# Redesigning a helical minibinder against ComEA

The starting design was an 87-residue minibinder, modelled with its second and third helices resting against the competence protein ComEA from Pseudomonadota.

Target sequence, possibly a single domain of the protein: MININTADAATLAAGLQGVGVARAEEIIRYREAYGVFSSPDELTDVKGIGQATLDRNRAVITLE

Starting binder: MAELIARLKELIENPPPGLSPRALRIFKALLRDAQSLVAERERLEREAGGSARDRREPADNIGALERLARIAYRRIGQFLRAARRAQ

Computed backbone of the complex, before any changes:
Amino acid sequence: MININTADAATLAAGLQGVGVARAEEIIRYREAYGVFSSPDELTDVKGIGQATLDRNRAVITLE
Amino acid sequence: MAELIARLKELIENPPPGLSPRALRIFKALLRDAQSLVAERERLEREAGGSARDRREPADNIGALERLARIAYRRIGQFLRAARRAQ
Repeated sequence: MININTADAATLAAGLQGVGVARAEEIIRYREAYGVFSSPDELTDVKGIGQATLDRNRAVITLE
Repeated sequence: MAELIARLKELIENPPPGLSPRALRIFKALLRDAQSLVAERERLEREAGGSARDRREPADNIGALERLARIAYRRIGQFLRAARRAQ
């Protein structure tokens, strides 16, 4: 399980299929600027992450 | 975008009861970023001479504006619901 509200960039990139270091850093920038995710669906608001990437990773994502 | 900016300004100036200081900080960050993207858009349009076909940089800015609007409307709804529950 990968906590998208607390994991660092290396953990996000290693744990999320289709997400490299650059996109992992975008996830962190998003949550620092605009607040933590309240659902996995919000990942598609992060630059460079689309619905297909979200759907592939839904089972490993946690917010806690 | 102008409507979103107006909503954010109103929420910041007249925050409803129960709105957290964190929510206000996020609204201020969203407002600042929306205004910056609009200003960047306006500058790029002046520099481009109005040619839409050669505006690759403005296309990136349009996508950023659309994404920020989506984020902003979601956060407004989330925090207003939370403020209401805190009543």

The binder's Ile26, Leu30, Leu68 and Ile71 gathered around the target's Tyr34, to which the binder's Asp33 made a hydrogen bond. Along helix 3, Arg70, Arg74 and Arg75 formed salt bridges with an acidic patch made of the target's Glu42 and Asp45.

All structures and binding effects described here came from computer models, and none was measured. Each round mutated the best design so far, called the parent sequence.

## Round 1: R67Y+R75V

R67Y+R75V was computed to be unfavorable. The binder's Arg67 had rested against the target's Asp45 and Lys47, while Arg75 had paired with the target's Glu42 and hydrogen-bonded to Tyr30 and the backbone of Tyr34 and Gly35. Valine cannot supply these polar interactions, but the variant could not be placed reliably on the target, and either mutation may have been responsible.

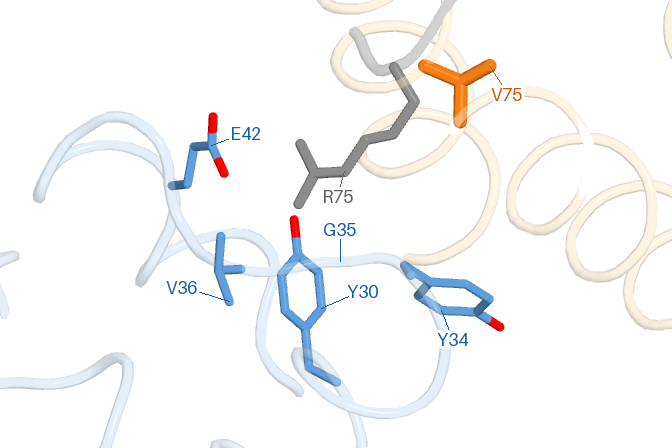
R75V overlaid on the parent pose, with the old side chain gray, the new one orange, and target residues Tyr30, Tyr34, Gly35, Val36 and Glu42 blue. Only one of the repeated predictions is pictured each time, with dashes for its possible hydrogen bonds; a bond that most other predictions lack is treated as absent in the text.

## Round 2: A29V

Predicted binding was improved by A29V. On binder helix 2, Ala29 had only grazed the target's Ala33, whereas valine lay against both Ala33 and Tyr34. Its branched side chain probably extended the nonpolar surface around the target tyrosine. The mutation entered the parent sequence.

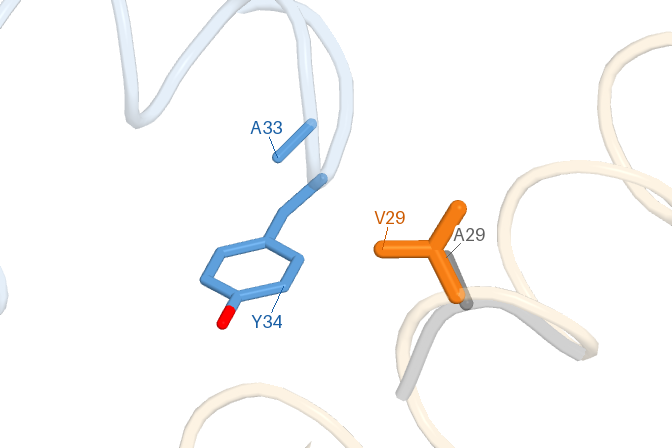
A29V beside the target's Ala33 and Tyr34.

## Round 3: I62R

I62R was predicted to be tolerated, with no clear gain, and was not retained. Neither isoleucine nor arginine at this helix 3 position made a lasting contact with the target, which may explain why adding a charge mattered so little.

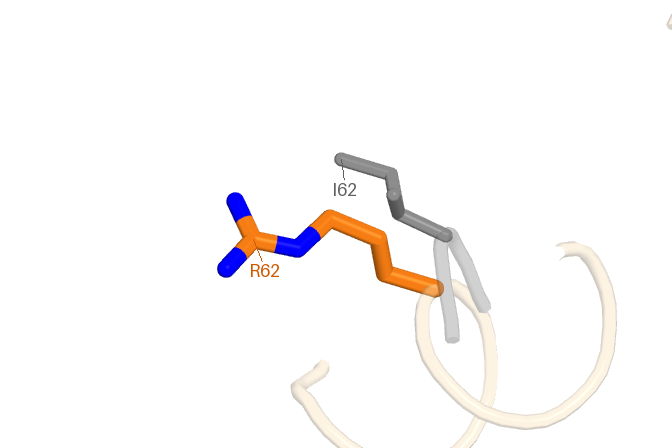
I62R, with no target residue near enough to show.

## Round 4: I71R

I71R was predicted to be severely damaging. The binder's Ile71 had sat centrally, touching the target's Tyr30, Tyr34 and Asp45, and the arginine variant had no dependable bound arrangement. Despite the nearby aspartate, a long, charged side chain appeared to be a poor substitute for compact hydrophobic packing against the aromatic rings.

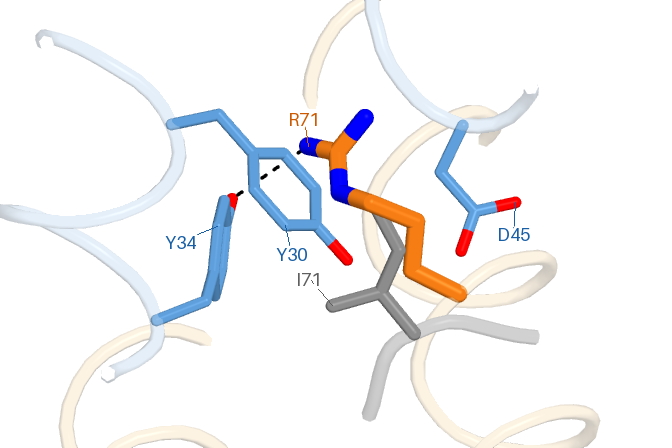
I71R with the target's Tyr30, Tyr34 and Asp45.

## Round 5: D33N

The calculation strongly disfavored D33N. The binder's Asp33 had hydrogen-bonded to the target's Tyr34, and with asparagine the binder's placement became uncertain. The two side chains are similar in size, but a neutral amide generally accepts a hydrogen bond from a tyrosine hydroxyl less strongly than a carboxylate does, a plausible source of the loss.

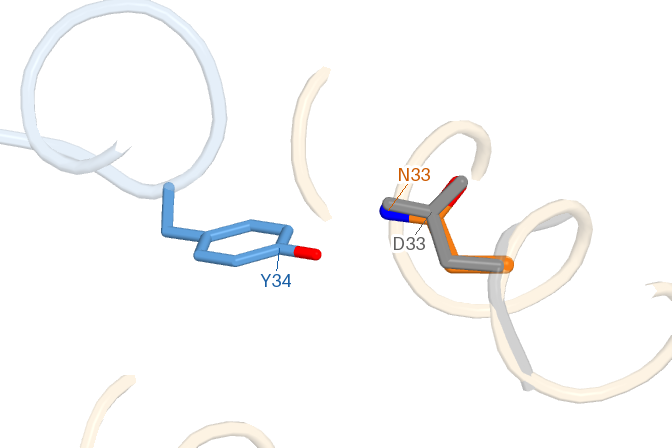
D33N overlaid on the parent pose, beside the target's Tyr34.

## Round 6: F27L+I62R

F27L+I62R was predicted to be advantageous, and both mutations were carried forward. Neither binder position engaged the target steadily before or after, so the contacts did not explain the gain. Because I62R alone had been neutral in the same parent sequence, the benefit probably required Leu27, either by itself or together with Arg62.

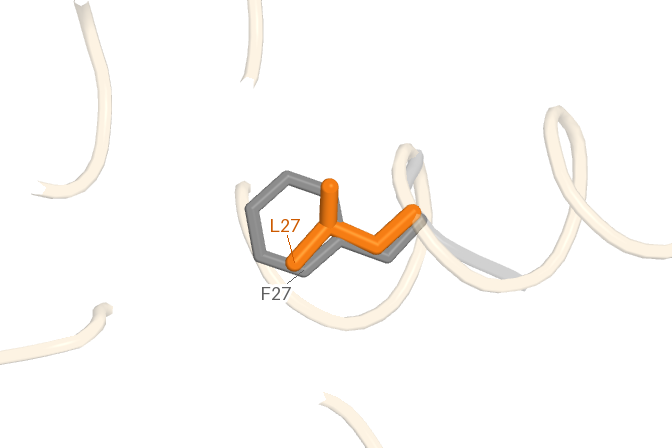
F27L, with no target residue within drawing distance.

## Round 7: V29A+R74E

With V29A+R74E, predicted binding was greatly reduced. No reliable complex emerged. The first mutation removed the valine that touched the target's Tyr34, and the second put a negative charge where the binder's Arg74 had formed salt bridges with the target's Glu42 and Asp45. Lost packing and charge repulsion may both have contributed.

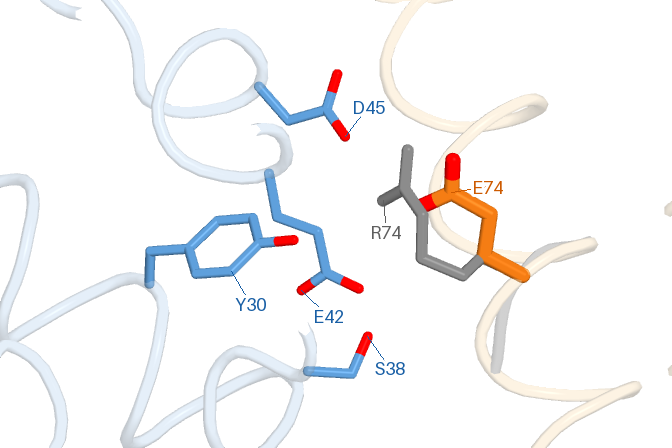
R74E overlaid on the parent pose, with the target's Tyr30, Ser38, Glu42 and Asp45.

## Round 8: I26Q+I71K

I26Q+I71K was computed to be highly unfavorable. Both binder isoleucines had leaned on the target's Tyr34, and the variant lacked a well-defined position on the target. Polar and charged replacements presumably disrupted the hydrophobic surroundings of the ring. This agreed with round 4, although the separate cost of each mutation remained unknown.

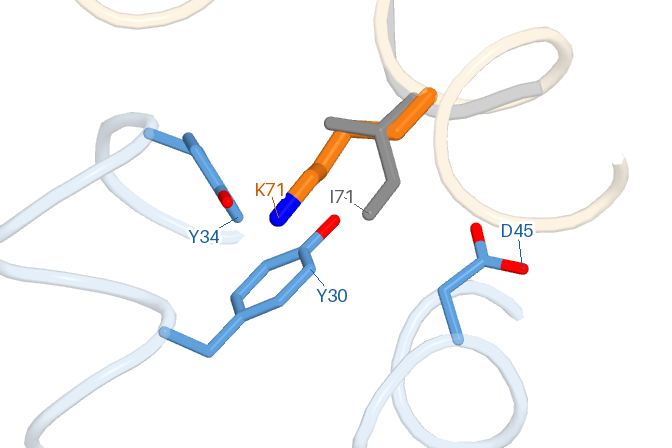
I71K overlaid on the parent pose, with the target's Tyr30, Tyr34 and Asp45.

## Round 9: P58R+Y73R+Q78E

P58R+Y73R+Q78E was favored by the calculation and became the parent sequence. Binder positions 58 and 73 had no persistent target contact in either form. Gln78 had hydrogen-bonded to the target's Ser38 and Glu42; glutamate kept the bond to Ser38 but brought a like charge near Glu42. The binder's Arg75 also lost its hydrogen bond to the target's Tyr30. These changes did not account for the improvement, and no single mutation could be credited.

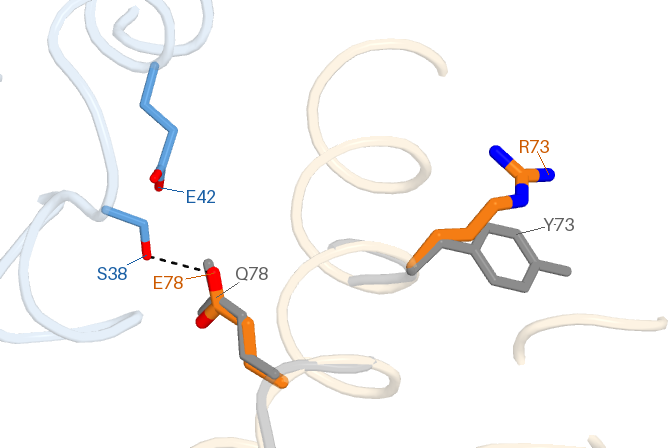
Q78E and Y73R, shown with the target's Ser38 and Glu42.

## Round 10: S36A

S36A left predicted binding essentially unchanged. Neither side chain at this helix 2 position held a contact with the target, so the serine hydroxyl seemed dispensable to the interface. The parent sequence kept Ser36.

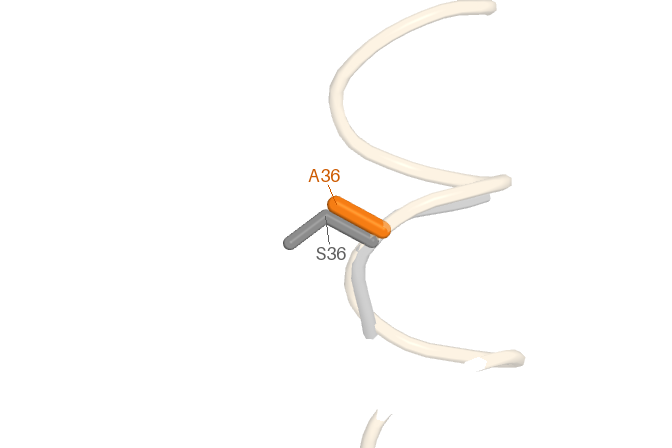
S36A, with no target residue close enough to appear.

## Round 11: R22E

R22E was computed to be favorable and was adopted. The binder's Arg22 had merely brushed the target's Arg31 and Gly35. Glu22 made no stable contact itself, but the binder's Arg25 gained a hydrogen bond to the backbone of the target's Glu32. Removing a positive charge near the target's Arg31 may have let this part of helix 2 settle more closely.

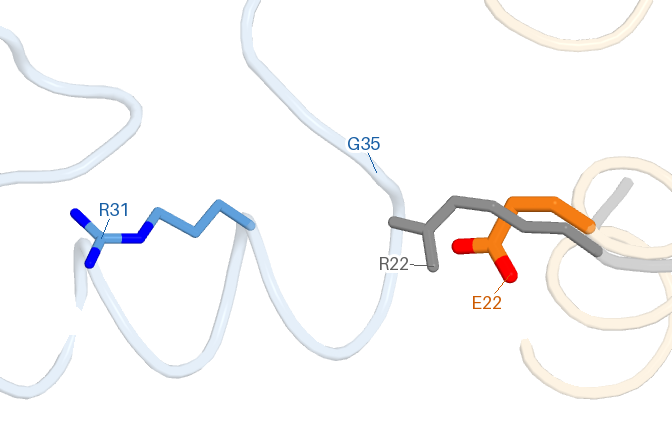
R22E with the target's Arg31 and Gly35.

## Round 12: F79A

F79A was predicted to be tolerated but offered no advantage, so it was not kept. Binder position 79 had no consistent target contact with either residue, suggesting that the large ring added little to the interface.

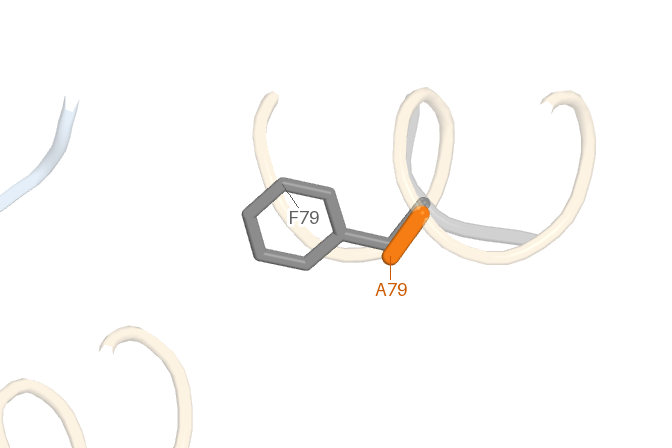
F79A, with no target residue in range of the view.

## Round 13: D33F+I71R

D33F+I71R was strongly disfavored by the calculation. The bound arrangement could no longer be assigned with confidence. Phenylalanine could not reproduce the hydrogen bond from the binder's Asp33 to the target's Tyr34, but I71R alone had already been very damaging in round 4, so the effect of D33F could not be separated.

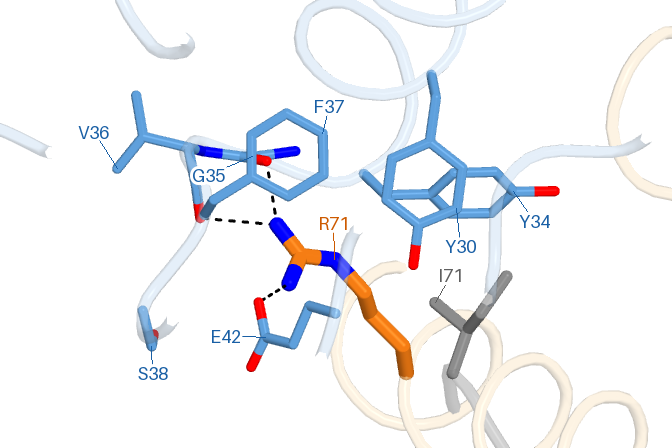
I71R with target residues including Tyr30, Tyr34, Phe37 and Glu42.

## Round 14: L30F+R70E+E78R

Predicted binding was sharply reduced by L30F+R70E+E78R. The binder's Phe30 still touched the target's Tyr34. Arg78 kept a hydrogen bond to the target's Ser38, added one to the Val36 backbone and formed a salt bridge with Glu42, while the binder's Arg75 regained its bond to the target's Tyr30.

Against this, binder position 70 lost its salt bridge to the target's Asp45, and the binder's Ile71 and Arg74 came away from the target's Tyr34 and Glu42, respectively. Central losses apparently outweighed gains at the edge, though no one mutation could be blamed.

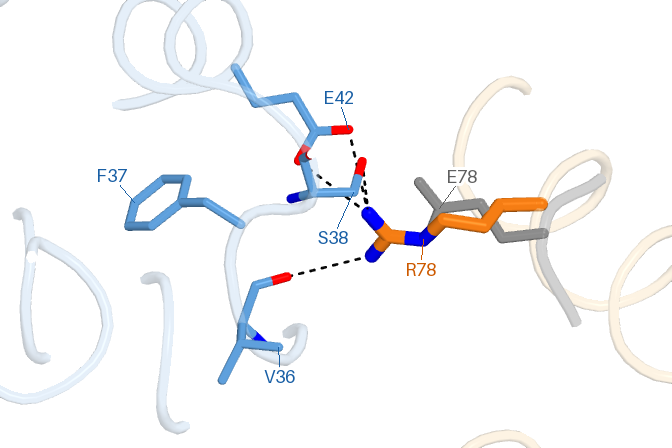
E78R with the target's Val36, Phe37, Ser38 and Glu42.

## Round 15: D33A+E78Y

D33A+E78Y was predicted to be very damaging. The binder's Asp33 and Glu78 had hydrogen-bonded to the target's Tyr34 and Ser38, respectively, and the variant yielded no trustworthy complex. Loss of the aspartate was a likely cause, given round 5, but the bulky new tyrosine may also have played a part.

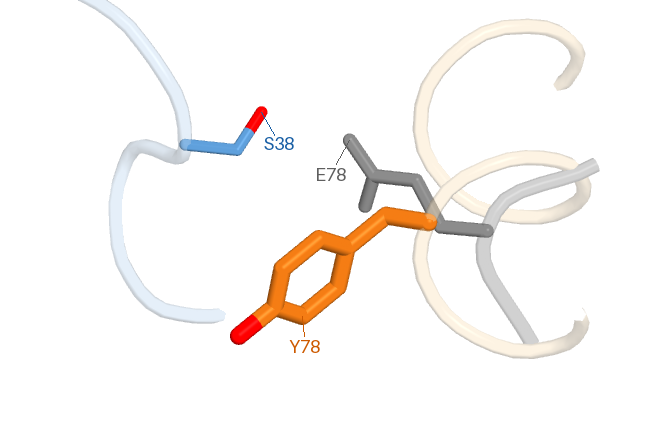
E78Y beside the target's Ser38.

## Round 16: D33E+R67F

D33E+R67F was computed to be markedly unfavorable. The binder's Asp33 had bonded to the target's Tyr34, and Arg67 had lain against the target's Asp45; the variant's placement was too uncertain to assign contacts. Glutamate preserved the charge, but its extra length may have spoiled the hydrogen-bond geometry. Equally, phenylalanine may have been ill suited to the acidic patch.

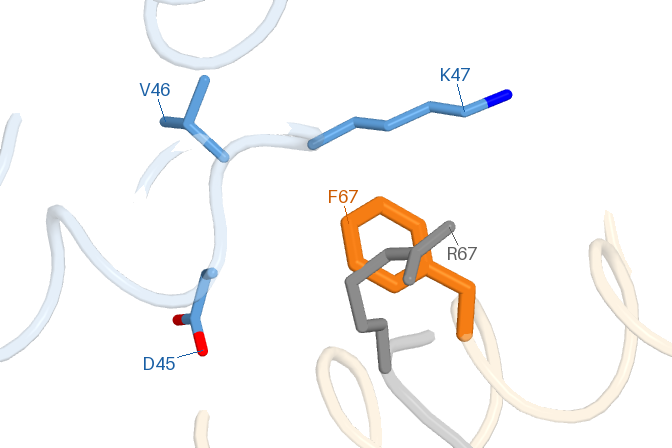
R67F with the target's Asp45, Val46 and Lys47.

## The resulting design and the target's preferences

The best design arose in round 11 and carried R22E+F27L+A29V+P58R+I62R+Y73R+Q78E. Its predicted binding was greatly improved over the start, and its interface was modelled with confidence.

Final binder: MAELIARLKELIENPPPGLSPEALRILKVLLRDAQSLVAERERLEREAGGSARDRRERADNRGALERLARIARRRIGEFLRAARRAQ

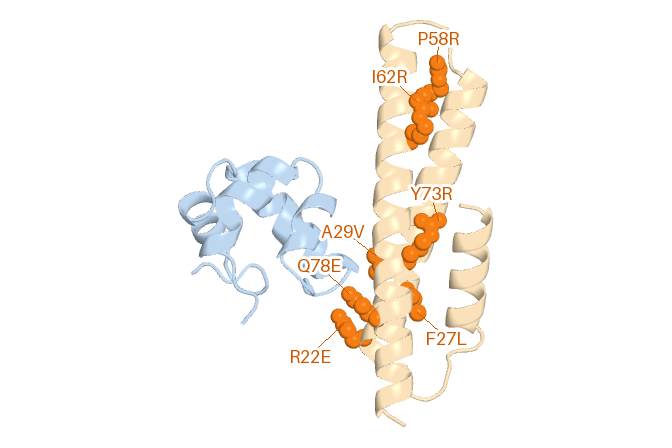
The final complex, with the target pale blue, the binder pale orange and side chains that differ from the start as orange spheres.

The predictions favored a binder that enclosed the target's Tyr34 in aliphatic side chains: Ile26, Val29, Leu30, Leu68 and Ile71. Single mutations supported valine over alanine at binder position 29, isoleucine over arginine at 71, and aspartate over asparagine at 33, the tyrosine's hydrogen-bond partner.

Opposite the target's Glu42 and Asp45, the predictions favored keeping arginine at binder positions 67, 70, 74 and 75, although these were only mutated in combinations. At the edges, glutamate was preferred to arginine at binder position 22, and either glutamine or glutamate at 78 could reach the target's Ser38. The calculations argued against placing a positive charge at binder position 71, replacing Asp33, or turning the central arginines into acids, even when new contacts formed elsewhere.